# Editing a two-helix minibinder against a four helix bundle protein

Target: four helix bundle protein from Flavobacterium.

Target sequence: MDENNSRITSKIVDNGTTDKPLNTKWDKCLIDYNNYTKEYIKHYKKSIEGNSNSLSKYPYMKAKSEALCAQLFDAQEKNFLTKKQIKMICKIQIKIANTCLT

Starting binder sequence: EEEEEEEEEDIEEEEEEEFIRRFMAEFEEFLETDDDDDPDPDVIAEIVRKFRRVFKKLKKWLKRRDRRFIRRLRRR

Predicted structure:
Amino acid sequence: MDENNSRITSKIVDNGTTDKPLNTKWDKCLIDYNNYTKEYIKHYKKSIEGNSNSLSKYPYMKAKSEALCAQLFDAQEKNFLTKKQIKMICKIQIKIANTCLT
Amino acid sequence: EEEEEEEEEDIEEEEEEEFIRRFMAEFEEFLETDDDDDPDPDVIAEIVRKFRRVFKKLKKWLKRRDRRFIRRLRRR
């Protein structure tokens, strides 16, 4: 196993170009949105089963997910998002709706 | 009086649920039809406008479910 790959990869992430910061920012926002949504769904399901730890975490995960979604829609209204990013938002929203609709 | 209010809330939630399901089906079609074409920015803007409307209703629906869900767990 070669160890030099991990070092080279970390150096690339260090300095994003000015033209890419806008796209990178929204990609990170989408990743965070997806992650908090997954946690929201997980804790929602466990709280229905009576898990008190999940019941206490669930409002936080939902609020983070909603805040990120609001930022993404604002960027979308300003045409900052790519078609791929818009589809990612739709996919996440569909996942939430399917979970909550049963 | 309280029973009527509760029944009216359930009917409203059911209507919003059906509305959300309809739009989710449309969005799934959009996801699948994202083929080789790079659609016009105007077409994307229209789809975004529909998503924004659906998202507003979904957020409102989830807020109501949260409130009822937490209230039920607390029990008076």

The structures here were computed, and so was every call on whether an edit helped or hurt binding; none of it was checked by measurement.

## Phe30 to Tyr with Phe51 to His

With Phe30 to Tyr and Phe51 to His made together, recognition of the target was predicted to deteriorate. In the starting design, binder Phe30, on helix 1, lay against target Lys87 and hydrogen-bonded to it through its own backbone. Binder Phe51, on helix 2, sat against target Phe73 and Cys90. The model couldn't place the edited binder reliably, so there were no new contacts to compare. A likely factor is that both edits brought polar groups to largely greasy surfaces, but the pair doesn't show which one mattered more. The starting design remained the incumbent.

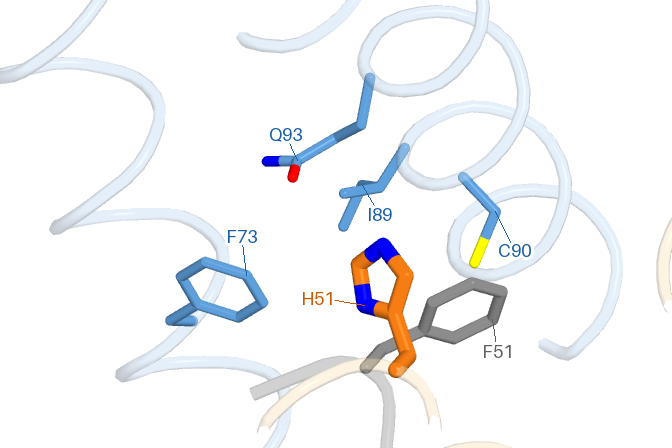
Close-up of Phe51 to His, with the old side chain in gray, the new one in orange and target residues Phe73, Ile89, Cys90 and Gln93 in blue. Throughout, dashed lines are the polar contacts of just the one model drawn; the description keeps to bonds found in a majority of the models.

## Phe51 to Tyr with Leu62 to Ala

The candidate carrying Phe51 to Tyr and Leu62 to Ala was expected to bind the target less tightly than the incumbent. Both positions are on helix 2. Phe51 had its contacts with target Phe73 and Cys90, while binder Leu62 filled space beside target Ile96 and Cys100. Again the prediction offered no dependable arrangement for the new side chains. Tyr keeps the aromatic ring but adds a hydroxyl, and Ala gives up most of Leu's bulk, so lost greasy contact is a reasonable guess. The two effects can't be separated, and the incumbent stayed put.

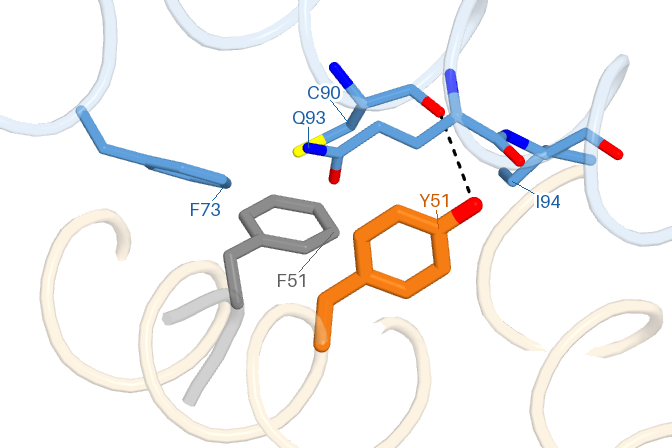
Close-up of Phe51 to Tyr, with target residues Phe73, Cys90, Gln93 and Ile94.

## Phe30 to Asp

Phe30 to Asp: a worse binder, according to the prediction. This was a single edit, so the loss belongs to it. Phe30 had rested on target Lys87, and its backbone hydrogen-bonded to the same residue. On paper, an acid near a lysine sounds attractive. However, the complex wasn't modelled with any confidence, and no salt bridge could be read from it. The inference is that losing a large hydrophobic side chain cost more than the new charge returned. Phe30 stayed in the incumbent.

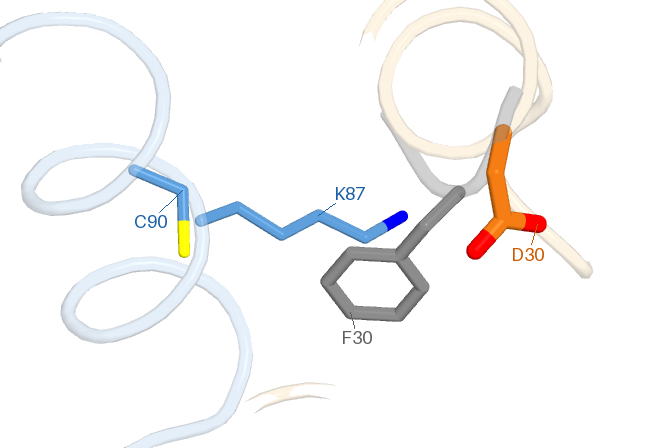
Close-up of Phe30 to Asp, with target residues Lys87 and Cys90.

## Phe30 to Met with Arg65 to Trp

If you made Phe30 to Met and Arg65 to Trp in this binder, binding to the target was predicted to go down. Phe30 had the Lys87 contacts already described. Binder Arg65, on helix 2, hydrogen-bonded to target Tyr44. Trp is large and aromatic but has no positive charge, so it may have been a poor stand-in for Arg there. Met is still hydrophobic, though it lacks the ring. With the modelled pose too uncertain to interpret, neither edit can be singled out. The incumbent was unchanged.

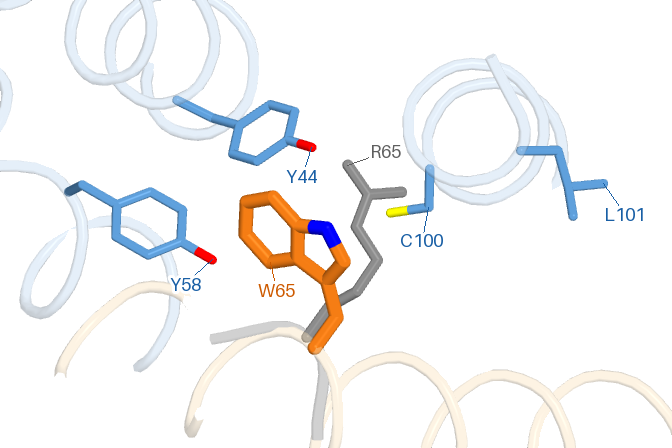
Close-up of Arg65 to Trp, with target residues Tyr44, Tyr58, Cys100 and Leu101.

## Pro39 to Ala with Lys59 to Met

Scoring Pro39 to Ala together with Lys59 to Met suggested better binding to the target. Binder Pro39, in the loop, had touched target Lys83, and Ala39 had no lasting contact. Binder Lys59, on helix 2, had lain along target Glu66; Met59 made only light contact with Glu66 and Lys62.

So the edited sites themselves don't explain the predicted gain. The changes elsewhere were mixed. Binder Phe51 reached target Ile94, Phe55 reached Ile96, and Glu28 hydrogen-bonded to Asn98, while Phe30, Leu31 and Val48 each lost a contact. Extra hydrophobic contact from the two Phe residues may have helped. Both edits were carried forward in a new incumbent.

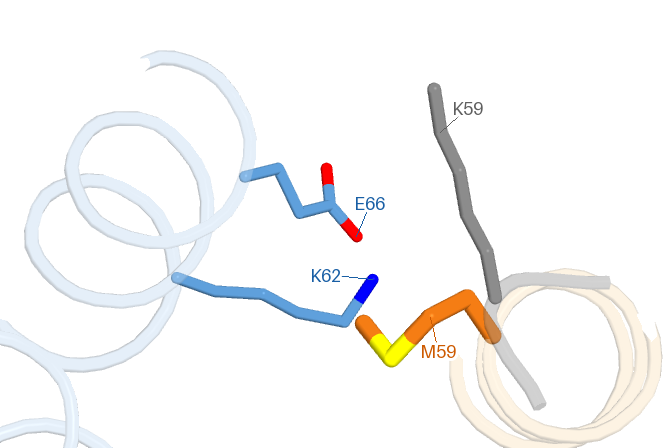
Close-up of Lys59 to Met, with target residues Lys62 and Glu66.

## Asp37 to Ser with Phe55 to Ile

Versus the new incumbent, the candidate with Asp37 to Ser and Phe55 to Ile was predicted to bind worse. Binder Asp37, in the loop, had only brushed target Lys83. Binder Phe55, on helix 2, was more engaged, lying against target Gln93 and Ile96. No trustworthy pose came back for the pair. Ile is greasy but smaller than Phe and not aromatic, so it may have filled this site less well. Ser also removed a negative charge near a lysine, which leaves the blame shared. Neither edit was kept.

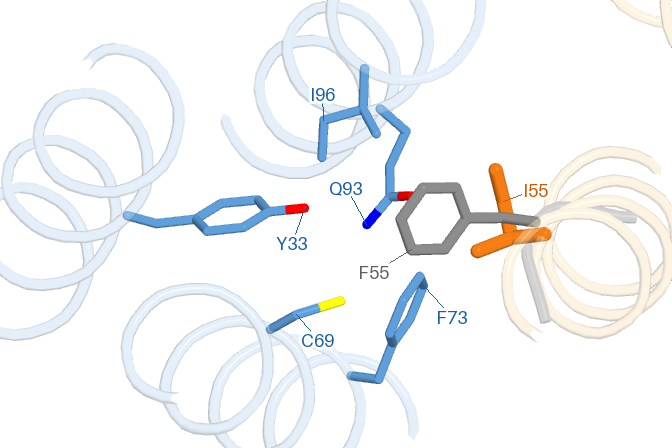
Close-up of Phe55 to Ile, with target residues Tyr33, Cys69, Phe73, Gln93 and Ile96.

## Met24 to Phe

Should Met24 be changed to Phe, recognition of the target was predicted to continue essentially unaltered. Binder Met24, on helix 1, sat against target Ala97. Phe24 touched Ala97 as well as Ile94. Both side chains are large and hydrophobic, which probably explains why this greasy patch accepted either one. The additional contact brought no clear predicted benefit, so the incumbent kept Met24.

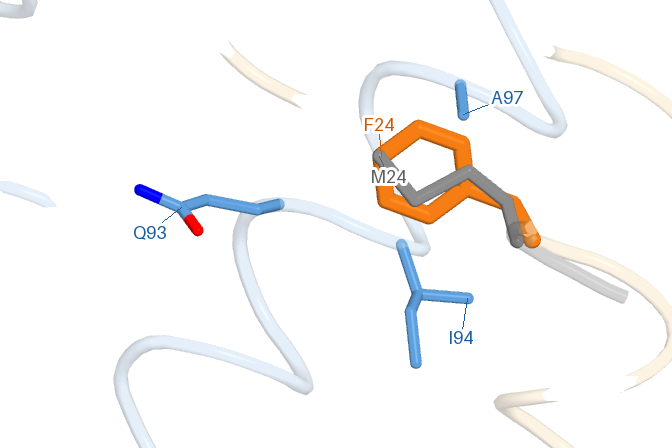
Close-up of Met24 to Phe, with target residues Gln93, Ile94 and Ala97.

## Ile44 to Phe with Ile70 to Phe

The candidate with Ile44 to Phe and Ile70 to Phe was expected to bind the target more tightly than the incumbent. Both residues are on helix 2, and neither Ile had a steady target contact. Phe44 lay against target Lys83, Ile86 and Lys87, and Phe70 against target Leu55 and Tyr58. Arg52 also gained a hydrogen bond to target Gln76.

The plausible reason is size: the larger aromatic side chains reached surfaces that Ile had left alone. The edits came as a pair, so their shares are unknown. Both went into the new incumbent.

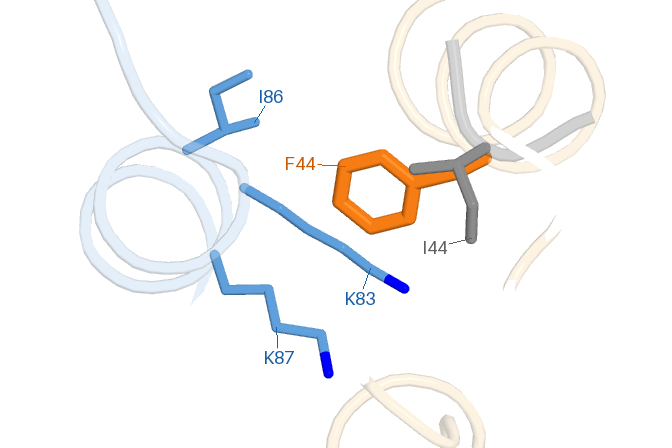
Close-up of Ile44 to Phe, with target residues Lys83, Ile86 and Lys87.

## Phe44 to His with Arg74 to Thr

Phe44 to His with Arg74 to Thr: a worse binder, as predicted by the model. His44 still touched target Lys83 and Ile86 but lost Lys87. Binder Arg74, near the end of helix 2, had no steady target contact before the edit, and Thr74 had none after it.

Elsewhere, binder Phe30 gained contacts with Lys83, Ile86 and Lys87, but binder Asp34 lost its salt bridges to Lys83 and Lys87. Those lost charge pairs, along with a smaller, more polar side chain at 44, may account for the drop. The incumbent kept Phe44 and Arg74.

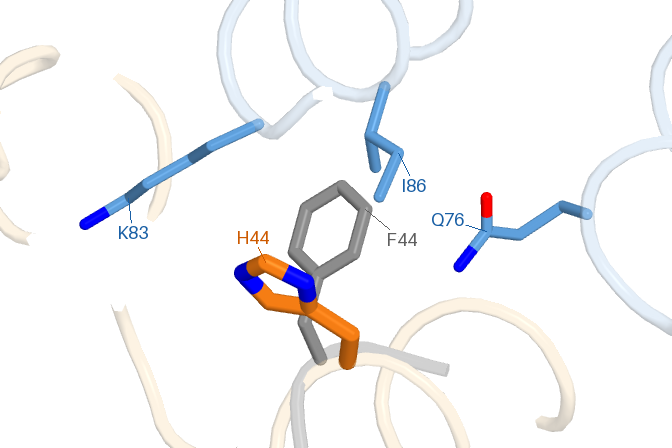
Close-up of Phe44 to His, the old binder laid onto the new pose, with target residues Gln76, Lys83 and Ile86.

## Arg52 to Ala with Phe55 to His

If you made Arg52 to Ala and Phe55 to His, binding to the target was predicted to go down by a wide margin. Arg52 had touched target Phe73 and hydrogen-bonded to Gln76; Ala52 kept only the Phe73 contact. His55 met Cys69, Phe73 and Gln93 but lost Ile96. The loop's Asp34 and Asp36 also lost their salt bridges to target lysines.

His is more polar than Phe and probably suited this mostly hydrophobic site poorly. Still, the large loss belongs to the pair, and the incumbent stood.

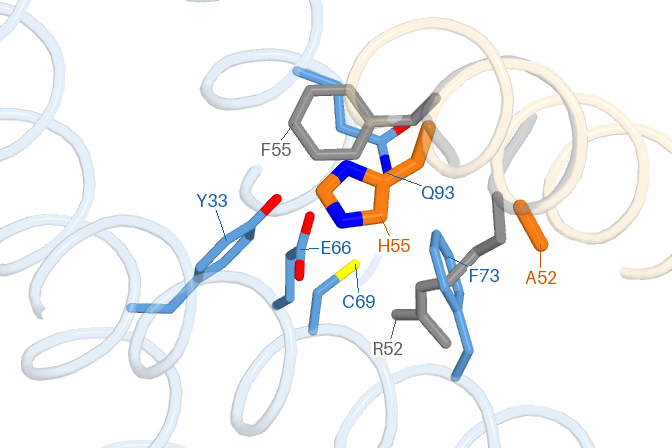
Close-up of Phe55 to His and Arg52 to Ala, the old binder laid onto the new pose, with target residues Tyr33, Glu66, Cys69, Phe73 and Gln93.

## Phe69 to Tyr

Scoring Phe69 to Tyr suggested roughly unchanged binding to the target. Binder Phe69, toward the end of helix 2, lay against target Ile48, and Tyr69 did the same. The two side chains share an aromatic ring, so the added hydroxyl was apparently tolerated without earning a new contact. Phe69 stayed in the incumbent.

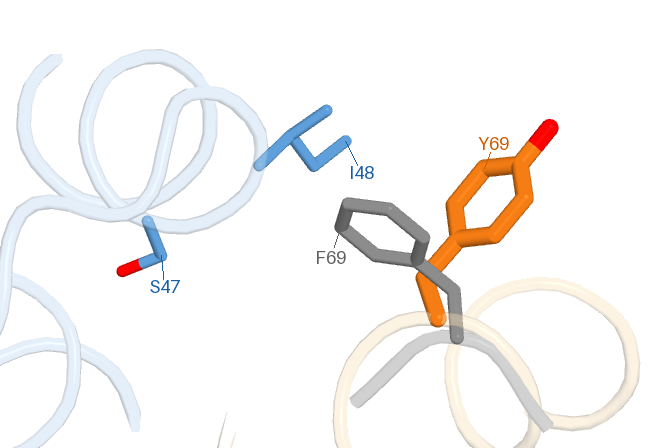
Close-up of Phe69 to Tyr, with target residues Ser47 and Ile48.

## Phe69 to Leu with Leu73 to Ala

Versus the incumbent, the candidate with Phe69 to Leu and Leu73 to Ala was predicted to bind better. Leu69 touched target Ser47, Ile48, Leu55 and Tyr58, where Phe69 had met only Ile48. Ala73 held on to the Leu55 contact that Leu73 had made.

Binder Asp66 also gained a salt bridge to target Lys62, although Arg65 lost its hydrogen bond to Tyr44. Perhaps the smaller side chains let this end of the helix fit more closely, but the pair doesn't reveal which edit did more. Both were carried forward.

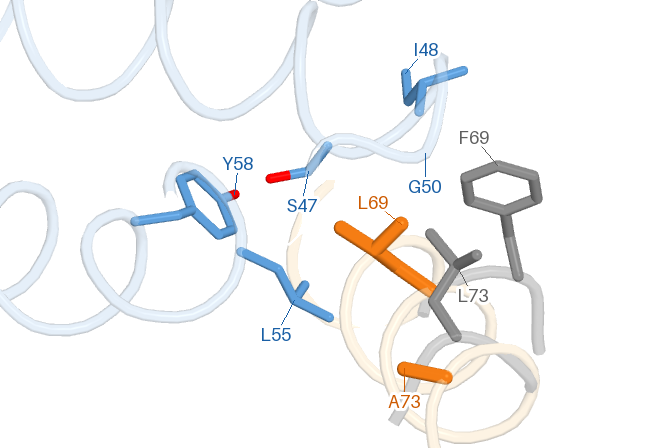
Close-up of Phe69 to Leu and Leu73 to Ala, with target residues Ser47, Ile48, Gly50, Leu55 and Tyr58.

## Arg21 to Lys with Asp36 to Ala

Should Arg21 become Lys and Asp36 become Ala, recognition of the target was predicted to stay about the same. On helix 1, Lys21 kept both of Arg21's interactions with target Leu101: side-chain packing and a hydrogen bond to its backbone. In the loop, Asp36 lost its salt bridge to target Lys87, and so did Asp34, but Asp37 formed one.

That suggests neighboring acids can partly cover for one another. The incumbent kept Arg21 and Asp36.

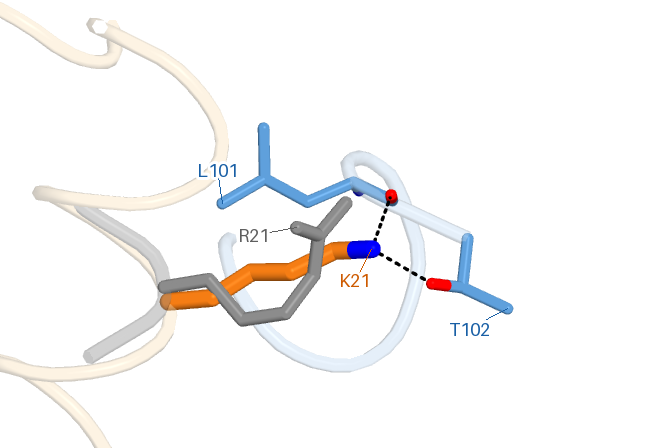
Close-up of Arg21 to Lys, with target residues Leu101 and Thr102.

## Arg21 to Phe with Phe51 to Gln

The candidate with Arg21 to Phe and Phe51 to Gln was expected to bind the target far less tightly than the incumbent. Phe21 still touched target Leu101 but lost the hydrogen bond to its backbone. Gln51 gained hydrogen bonds to target Gln76 and to the backbone of Ile86, yet kept only Cys90 from Phe51's earlier set of Cys90, Gln93 and Ile94.

The new polar contacts evidently didn't make up for what was lost, perhaps because Gln is a poor match for a greasy surface. The split between the two edits is unknown. Neither was adopted.

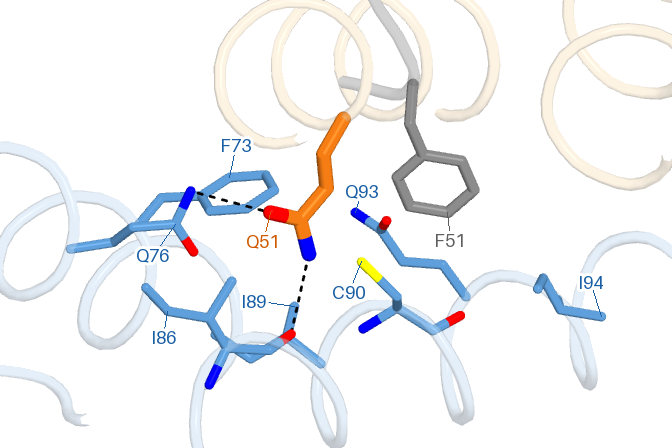
Close-up of Phe51 to Gln, with target residues Phe73, Gln76, Ile86, Ile89, Cys90, Gln93 and Ile94.

## Leu58 to Phe

Leu58 to Phe: a better binder, by prediction. Binder Leu58, on helix 2, already lay against target Ile96, Ala97 and Leu101. Phe58 kept all three and added Cys100, while Phe55 lost its contact with Phe73. The larger side chain probably covered more of this hydrophobic patch. As a single edit, it can take the credit for the predicted gain, and it joined the incumbent.

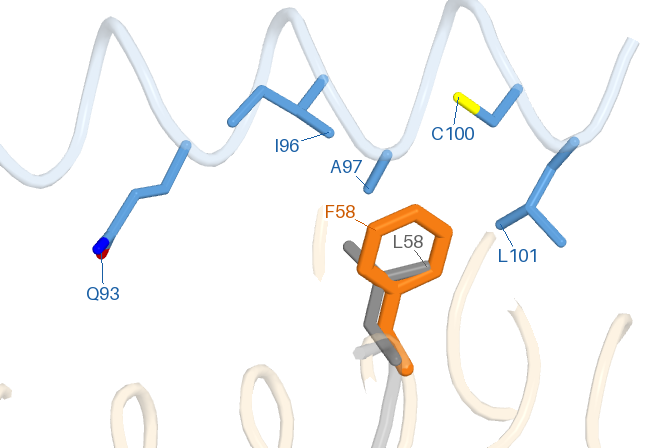
Close-up of Leu58 to Phe, with target residues Gln93, Ile96, Ala97, Cys100 and Leu101.

## Met24 to Phe with Glu28 to Asp

If you made Met24 to Phe and Glu28 to Asp, binding to the target was predicted to go down. Both residues are on helix 1, and both kept their direct contacts: Phe24 with target Ile94 and Ala97, Asp28 with Ile94. The visible change was in the loop, where Asp34 lost its salt bridges to Lys83 and Lys87.

That may explain the drop, though the route from these edits to the loop isn't clear. Met24 to Phe had been neutral alone in an earlier incumbent, which casts some suspicion on Glu28 to Asp without proving it. The incumbent kept Met24 and Glu28.

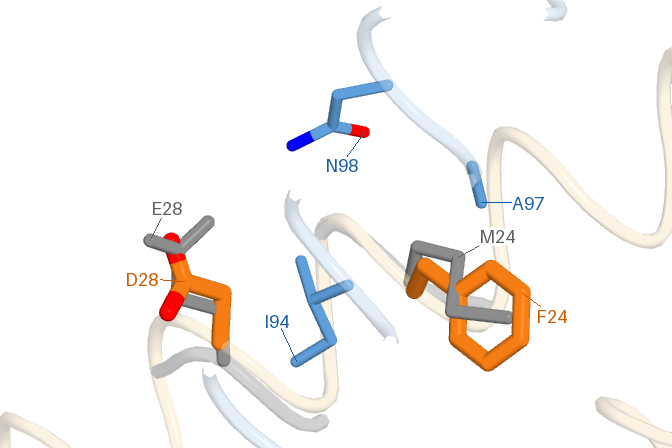
Close-up of Met24 to Phe and Glu28 to Asp, with target residues Ile94, Ala97 and Asn98.

## The best design overall

The overall best was the incumbent with Leu58 to Phe, which also carried Pro39 to Ala, Lys59 to Met, Ile44 to Phe, Ile70 to Phe, Phe69 to Leu and Leu73 to Ala. It was predicted to bind far better than the starting design.

Final binder sequence: EEEEEEEEEDIEEEEEEEFIRRFMAEFEEFLETDDDDDADPDVFAEIVRKFRRVFKKFMKWLKRRDRRLFRRARRR

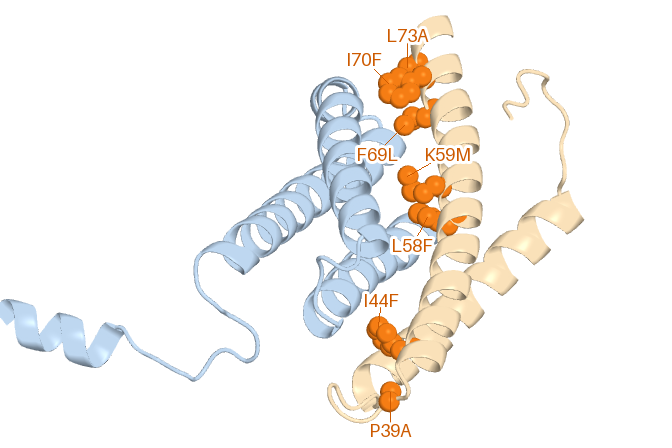
The whole final complex, with the target in pale blue, the binder in pale orange and the side chains that differ from the start as orange spheres.

## What this target wants from a binder

The predictions favored a greasy stripe along helix 2. Phe58 had the clearest support, since it was tested alone, against target Ile96, Ala97, Cys100 and Leu101. Phe44 and Phe70 arrived together, so their separate worth is open. At 51 and 55, Phe was the safest choice: every replacement tried (His, Tyr or Gln at 51, Ile or His at 55) came in a losing pair. Near the helix end, Leu69 with Ala73 was favored, while Tyr did no better than Phe at 69.

On helix 1, position 24 wanted a large hydrophobic side chain, Met or Phe. Position 21 seemed to suit a positive one, Arg or Lys, beside target Leu101. Asp at 30 was predicted to hurt by itself, and Tyr and Met there appeared only in losing pairs.

The loop's acids faced target Lys83 and Lys87, and keeping some negative charge there looked sensible, though no single acid was shown to be essential. The main thing to avoid was putting polar side chains on the greasy stripe, even when they offered new hydrogen bonds.